The target is a phage protein from Chlamydiia.

Target sequence: MENKFTWGDPVVIAKNAPLNFHPGEFASVCGFYKISSEEGAKEFQCKLGDWVYTVEFSDRSDIQIAELYLEKYDAK

Starting minibinder: GKRRVKTLSEKESEKLLEEFKDELKNVKTEEDKEKLGDKILKKLGIEIKPEDDDIYIIEVKGQVLSFPASPKAYYKSIVNFLKDVLKSQ

Backbone model:
């Protein structure tokens, strides 16, 4: 399955994300790989074959988060 | 930034995973993930300098990790990626 985001893409954490994934916060994509183990899928609350991204927040902190919890940021 | 690709053969992938297997399984703190990630990069012959703006693409056992040299989040990405590859075997 093709990844939805790539390096430098602006994203926002979905409102329905678990609190530890910082729902509603703006971030930038800075890495990704596809989950290939059941344990990894459980850890990120996603499915085998889903993409996991490293995202950086404005304070330079980062997390890893599954694609299903990311939305494209459209500055309007 | 240019793209730098490191593709490990099946044998090279197996050797890398076997060498770091115990460290990957036992790493717990973010600080130790940073140290382990740096160690793995050195083993791969990858040195990332402070002004590096390249994109790195690493393939292990047919699985691909992609990350920019900046910001320095890549060491945790490498560790989590390899843990996932190891557990998928």
């Amino acid at each position: 399955m093709e990844n939805k985001f790539t390096w430098g893409d602006p994203v926002v954490i979905a409102k329905n994300a678990p609190l530890n994934f910082h729902p509603g916060e703006f971030a930038s994509v800075c890495g990704f790989y596809k989950i290939s183990s059941e344990e990894g899928a459980k850890e990120f609350q996603c499915k085998l074959g889903d993409w996991v991204y490293t995202v950086e927040f404005s304070d330079r902190s980062d997390i890893q988060i599954a694609e299903l919890y990311l939305e494209k940021y459209d500055a309007k | 930034g240019k793209r730098r690709v490191k593709t490990l053969s099946e044998k090279e992938s197996e050797k890398l995973l076997e060498e770091f297997k115990d460290e990957l399984k036992n790493v717990k703190t973010e600080e130790d993930k940073e140290k382990l990630g740096d160690k793995i990069l050195k083993k791969l012959g990858i040195e990332i300098k402070p002004e590096d703006d390249d994109i790195y693409i690493i393939e292990v056992k047919g699985q691909v990790l992609s990350f920019p040299a900046s910001p320095k989040a890549y060491y945790k990405s490498i560790v989590n990626f390899l843990k996932d590859v190891l557990k998928s075997q």

Nothing here was measured in a laboratory: all structures and binding effects are computational predictions.

## P68T

In the starting design, our first parent, the binder's P68 lies in strand 3, against target W7 and C30. What is the expected binding outcome of P68T? Probably much improved binding. Threonine still touches W7 and adds backbone-to-backbone and side-chain hydrogen bonds to the main chain of C30. Unlike proline, it has a backbone NH, which likely lets it pair with the target's strand. This variant becomes the parent.

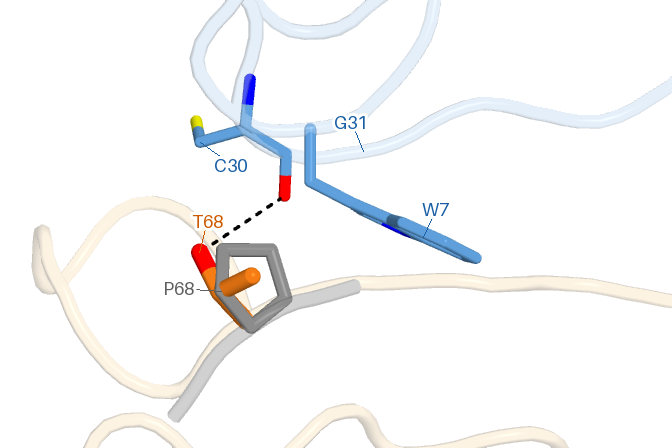
P68T beside target W7, C30 and G31, with the old side chain gray, the new one orange and target residues blue. Here and below, any dashes link polar atoms that lie close in one sampled model; the description keeps to bonds found in a majority of the models.

## F81L

The binder's F81, in helix 3, rests on target Y33. What is the net effect of putting leucine there? A large net loss in predicted binding. Leucine still meets Y33, as binder N80 now does, so the contacts alone do not explain the drop. A broad aromatic ring may fill this space better than a smaller, branched side chain. The parent stays.

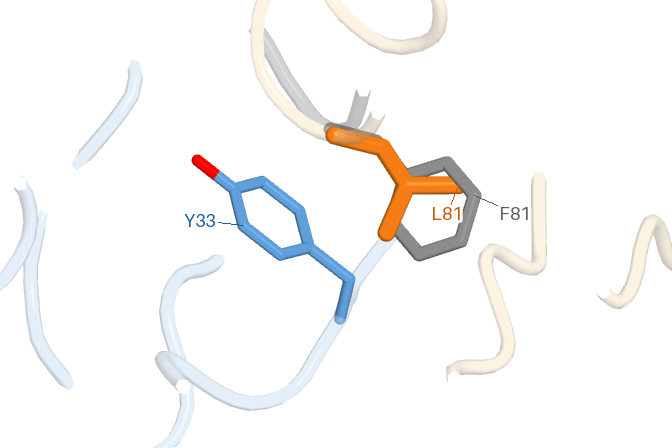
F81L next to target Y33.

## D84H

Binder D84, in helix 3, touches target Y33, I35 and S36, and hydrogen-bonds to the backbones and side chains of S36 and S37. Does D84H compromise binding relative to the parent? Yes, severely, the prediction says. Histidine reaches target G40 and E43 and keeps some bonding to S36 and S37, but loses their backbones and Y33. A compact carboxylate probably suits this loop's hydrogen-bond donors better than a ring does. D84 is retained.

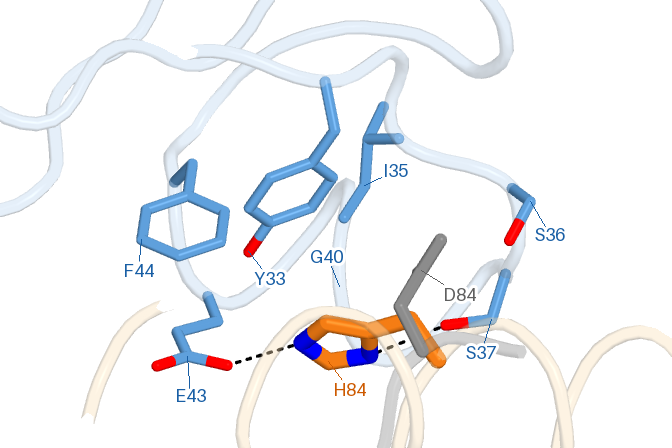
D84H among target Y33, I35, S36, S37, G40 and E43.

## S66Y and F81H

Binder S66, in strand 3, hydrogen-bonds to target W7, pairs with the backbone of F32 and nestles against both; F81 touches target Y33. What should we expect from S66Y with F81H? Probably much diminished binding. Tyrosine reaches target W51 but gives up the W7 bond, and binder T68 loses its side-chain bond to C30. Histidine still meets Y33. Crowding at 66 or a smaller, polar ring at 81 could be responsible. Neither is kept.

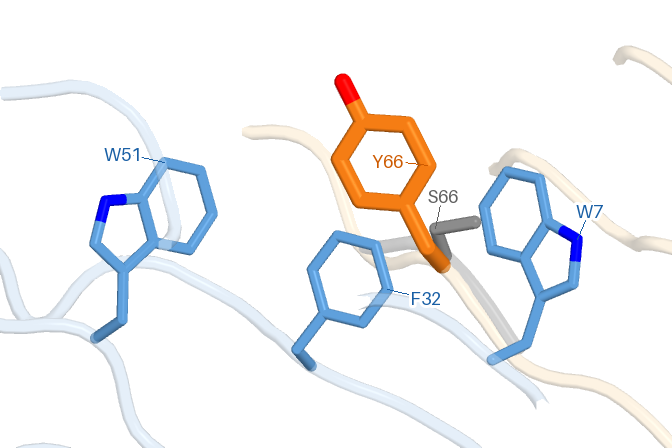
S66Y with target W7, F32 and W51.

## S70F and F81H

Now F81H, at the contact with target Y33, is paired with S70F, in a binder loop where serine only grazes target C30. What is the net effect? A net loss in modelled binding. F70 leans on target R60 and H81 stays on Y33, while binder Q63 slips off target S36. Both histidine variants fall short, which casts suspicion on F81H without isolating it. The parent stands.

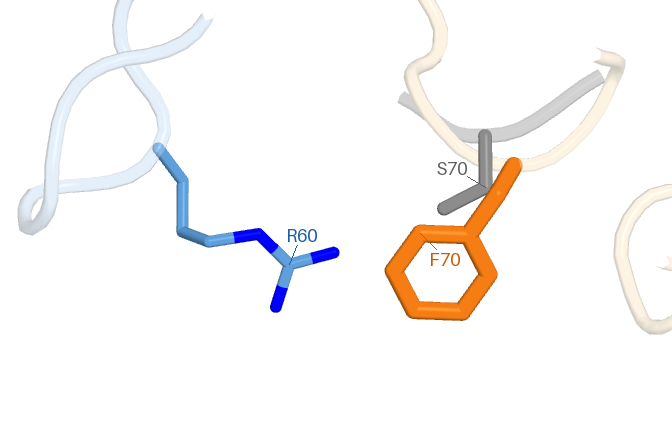
S70F near target R60.

## A73E and K76E

In the binder's helix 3, A73 sits against target D62 and K76 forms a salt bridge with it. Do A73E and K76E compromise binding? Yes, they are predicted to. Both glutamates make only marginal contact and the bridge disappears, although binder E51 gains one with target R60. Placing negative charges beside an aspartate is the likely problem. Both replacements are dropped.

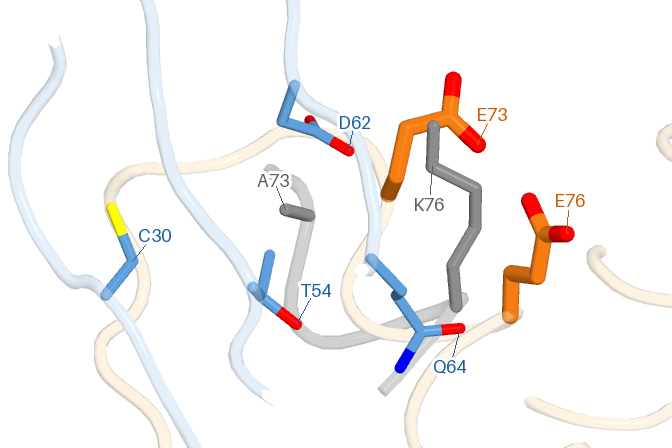
A73E and K76E around target T54, D62 and Q64.

## P71S and K87R

The binder's loop residue P71 contacts target C30 and E56, while K87, in helix 3, makes a salt bridge with target E39. What is the expected outcome of P71S with K87R? Probably improved binding. Serine stays on C30 and hydrogen-bonds to E56; arginine lies along E39 and bridges to target E43 instead. Binder T68 shifts from W7 to C30, losing its side-chain bond but keeping the backbone pairing. Either new polar contact might explain the gain. This variant is the new parent.

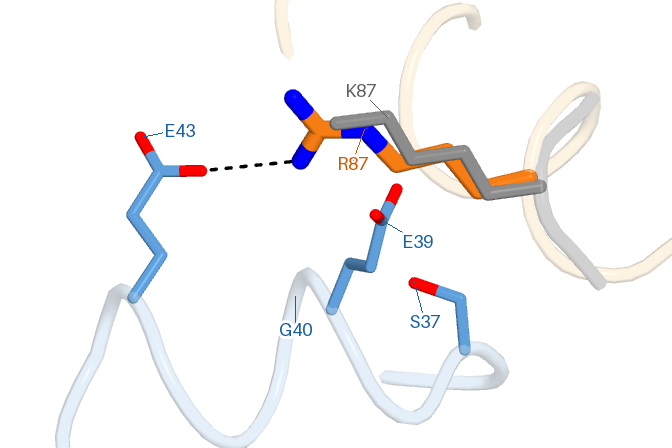
K87R with target S37, E39, G40 and E43.

## L65I and F67V

In the binder's strand 3, L65 lies on target Y33, and F67 only brushes W7, C30 and G31. What is the net effect of L65I with F67V? Essentially none on predicted binding. Both new side chains make the same contacts as the old, suggesting tolerance for similar hydrophobic residues. Binder S66 loses its hydrogen bond to W7, so that bond may be dispensable. The parent is unchanged.

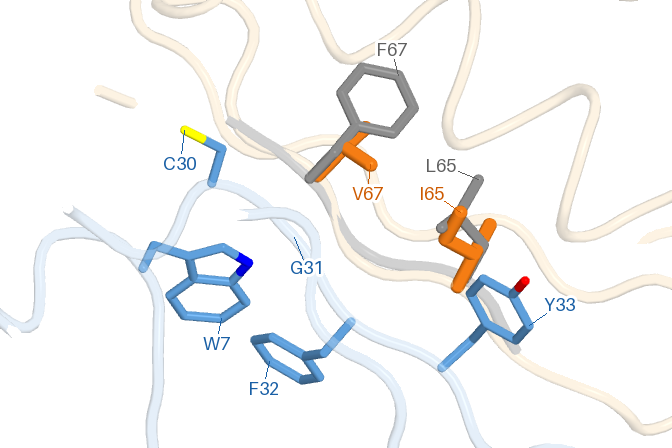
L65I and F67V facing target W7, C30, G31, F32 and Y33.

## S66P and F81M

Binder S66 bonds to target W7 and F32, and F81 rests on target Y33. Does S66P with F81M compromise binding? Yes, by a wide margin in the prediction. Proline keeps a backbone bond to F32 but not the W7 bond, and binder R3 leaves W7. Methionine still touches Y33. Proline may strain the strand, and methionine, like leucine, lacks a ring; their shares cannot be separated. Neither goes forward.

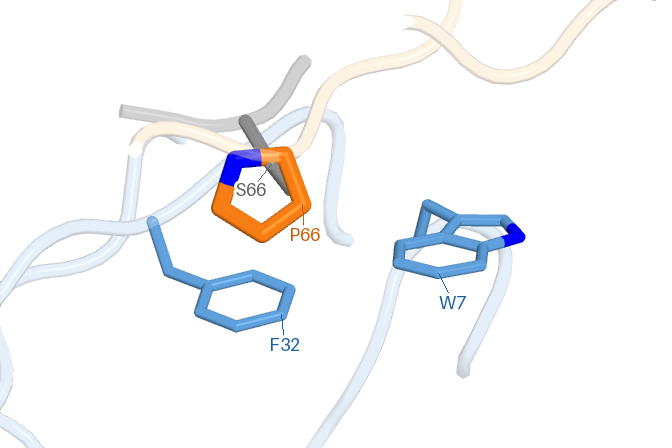
S66P beside target W7 and F32.

## A73G and S77A

In the binder's helix 3, A73 touches target D62 and S77 hydrogen-bonds to target T54. What is the expected outcome of A73G with S77A? Probably improved binding. Both smaller residues only skim the target, and the T54 bond is gone, but binder K76 gains a hydrogen bond to the backbone of D62. Less bulk may let the helix settle more favorably, even though binder E34 now approaches the similarly charged D62. Both replacements enter the parent.

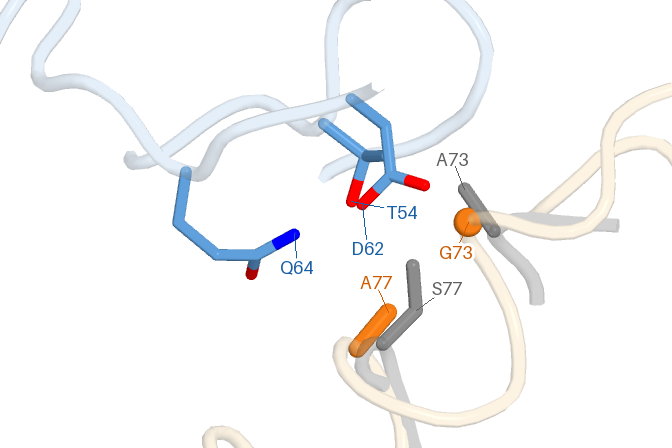
S77A and A73G opposite target T54, D62 and Q64.

## N80D and F81W

Binder N80, in helix 3, lightly touches target Y33, F44 and Q64, next to F81 on Y33. What is the net effect of N80D with F81W? No appreciable change in predicted binding. Aspartate settles against Q64 and tryptophan against Y33. This fits a preference for a large aromatic at 81, though N80D could be masking a cost. The parent remains.

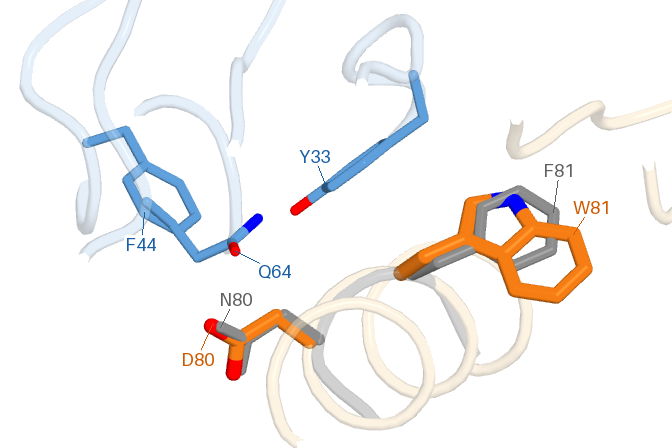
N80D and F81W with target Y33, F44 and Q64.

## E18N and D53T

The binder's E18, in helix 1, and D53, in a loop, have no lasting contact with the target. Do E18N and D53T compromise binding? No, the variant is predicted to roughly match the parent. The new residues also stay off the interface, which probably explains why. Neither is adopted.

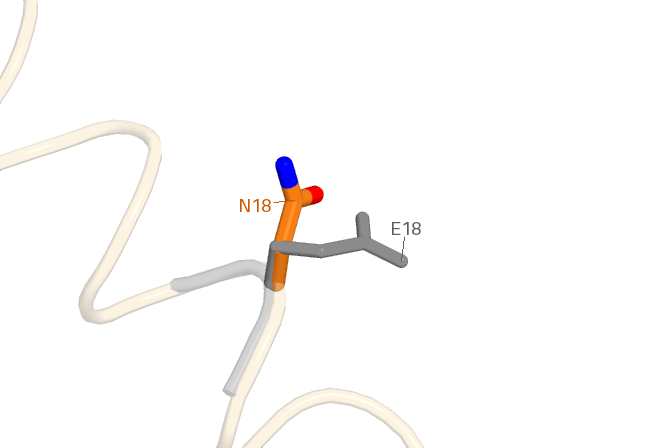
E18N, with no target residue near enough to draw.

## V64T and R87E

Binder V64, in strand 3, grazes target F32, Y33 and K34; R87 lies on target E39 and bridges to E43. What should we expect from V64T with R87E? Probably unchanged binding. Threonine sits much as valine did. E87 loses the bridge and brings negative charge near E39, and binder S71 loses its bond to target E56. However, binder K33 now bridges to E43, perhaps compensating. The parent is kept.

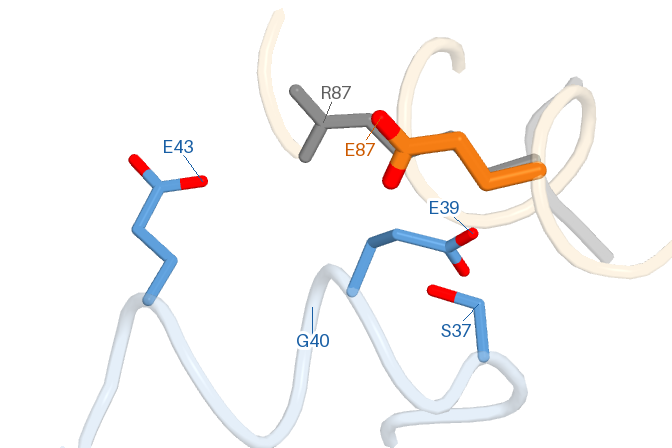
R87E near target S37, E39, G40 and E43.

## S88A

Binder S88, at the end of helix 3, touches target S36 and S37. What is the net effect of S88A? Practically none on modelled binding. Alanine keeps both contacts, so the hydroxyl seems to add little. The parent keeps its serine.

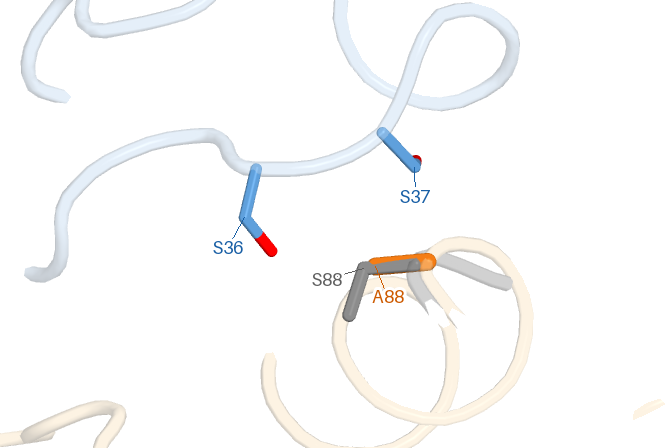
S88A beside target S36 and S37.

## K49E and G73A

The binder's loop residue K49 makes no persistent target contact, and G73 skims target T54, D62 and Q64. Does K49E with G73A compromise binding? Yes, according to the prediction. E49 stays off the interface, while the restored alanine presses on D62 and binder K76 loses its bond to that residue's backbone. This supports the idea that 73 needs minimal bulk, although the charge reversal at 49 may contribute. Both are discarded.

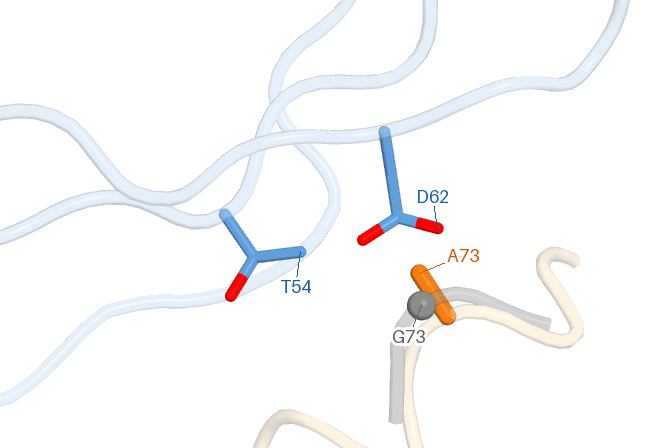
G73A near target T54 and D62.

## K35A and R87E

Binder K35, in helix 2, has no stable target contact, while R87 bridges to target E43. What is the expected outcome of K35A with R87E? Probably unchanged binding. A35 remains off the interface; E87 sits near the negative E39 but hydrogen-bonds to target S37. Glutamate has now been tolerated with different partner replacements, suggesting that the R87 bridge is not essential. The parent carries on.

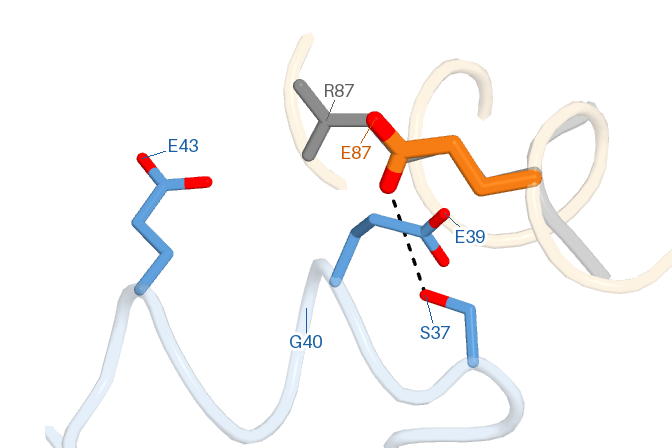
R87E among target S37, E39, G40 and E43.

## D84S

Binder D84 touches target Y33 and I35 and is hydrogen-bonded into the S36–S37 loop. What is the net effect of D84S? A large net loss in predicted binding. Serine retains only the Y33 contact, and binder K76 loses its bond to the backbone of target D62. Serine is probably too short to reach the loop, and like histidine it lacks the carboxylate. The parent keeps D84.

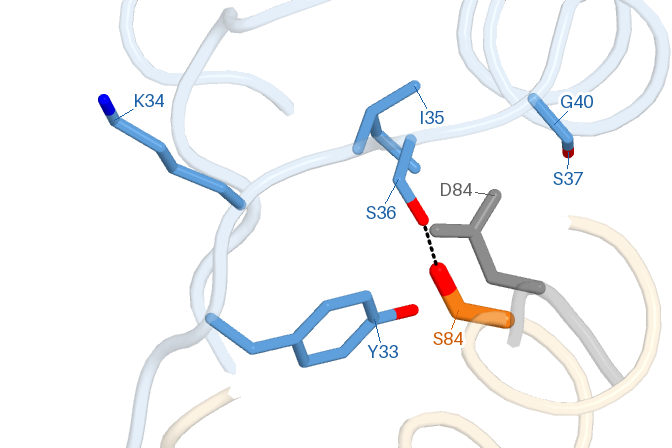
D84S with target Y33, I35, S36 and S37.

## What this target wants

The best design carries P68T, P71S, K87R, A73G and S77A. It is predicted to bind far better than the starting design, with a confidently modelled interface.

Final sequence: GKRRVKTLSEKESEKLLEEFKDELKNVKTEEDKEKLGDKILKKLGIEIKPEDDDIYIIEVKGQVLSFTASSKGYYKAIVNFLKDVLRSQ

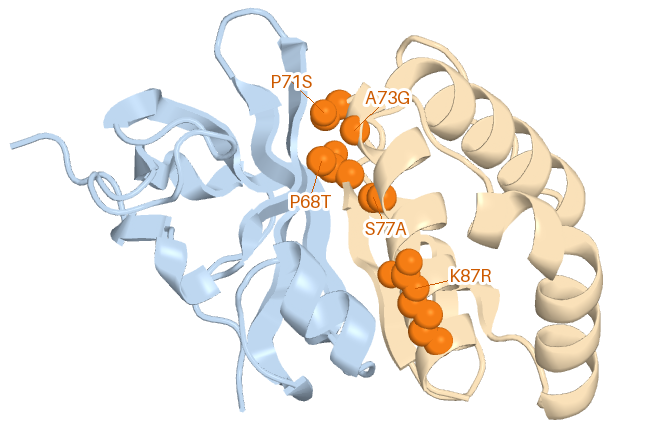
The final complex, with the target pale blue, the binder pale orange and side chains that differ from the start as orange spheres.

The predictions favor a binder strand that pairs with the target's backbone at C30 and F32, using threonine rather than proline at binder position 68. Serine is the safest choice at 66, since tyrosine and proline appeared only in much poorer variants. Against target Y33, they favor a hydrophobic residue at 65 and a large aromatic at 81, rather than leucine and probably rather than methionine or histidine. Aspartate at 84 appears to anchor the target's S36–S37 loop, and neither histidine nor serine substitutes for it.

Near target T54 and D62, the predictions favor small residues at binder positions 73 and 77 with lysine at 76, and disfavor acidic residues at 73 and 76 together. Serine at 71 and arginine at 87 helped as a pair, but 87 also tolerates glutamate and 88 accepts alanine. The firmest predicted preferences are for T68, a large ring at 81 and D84.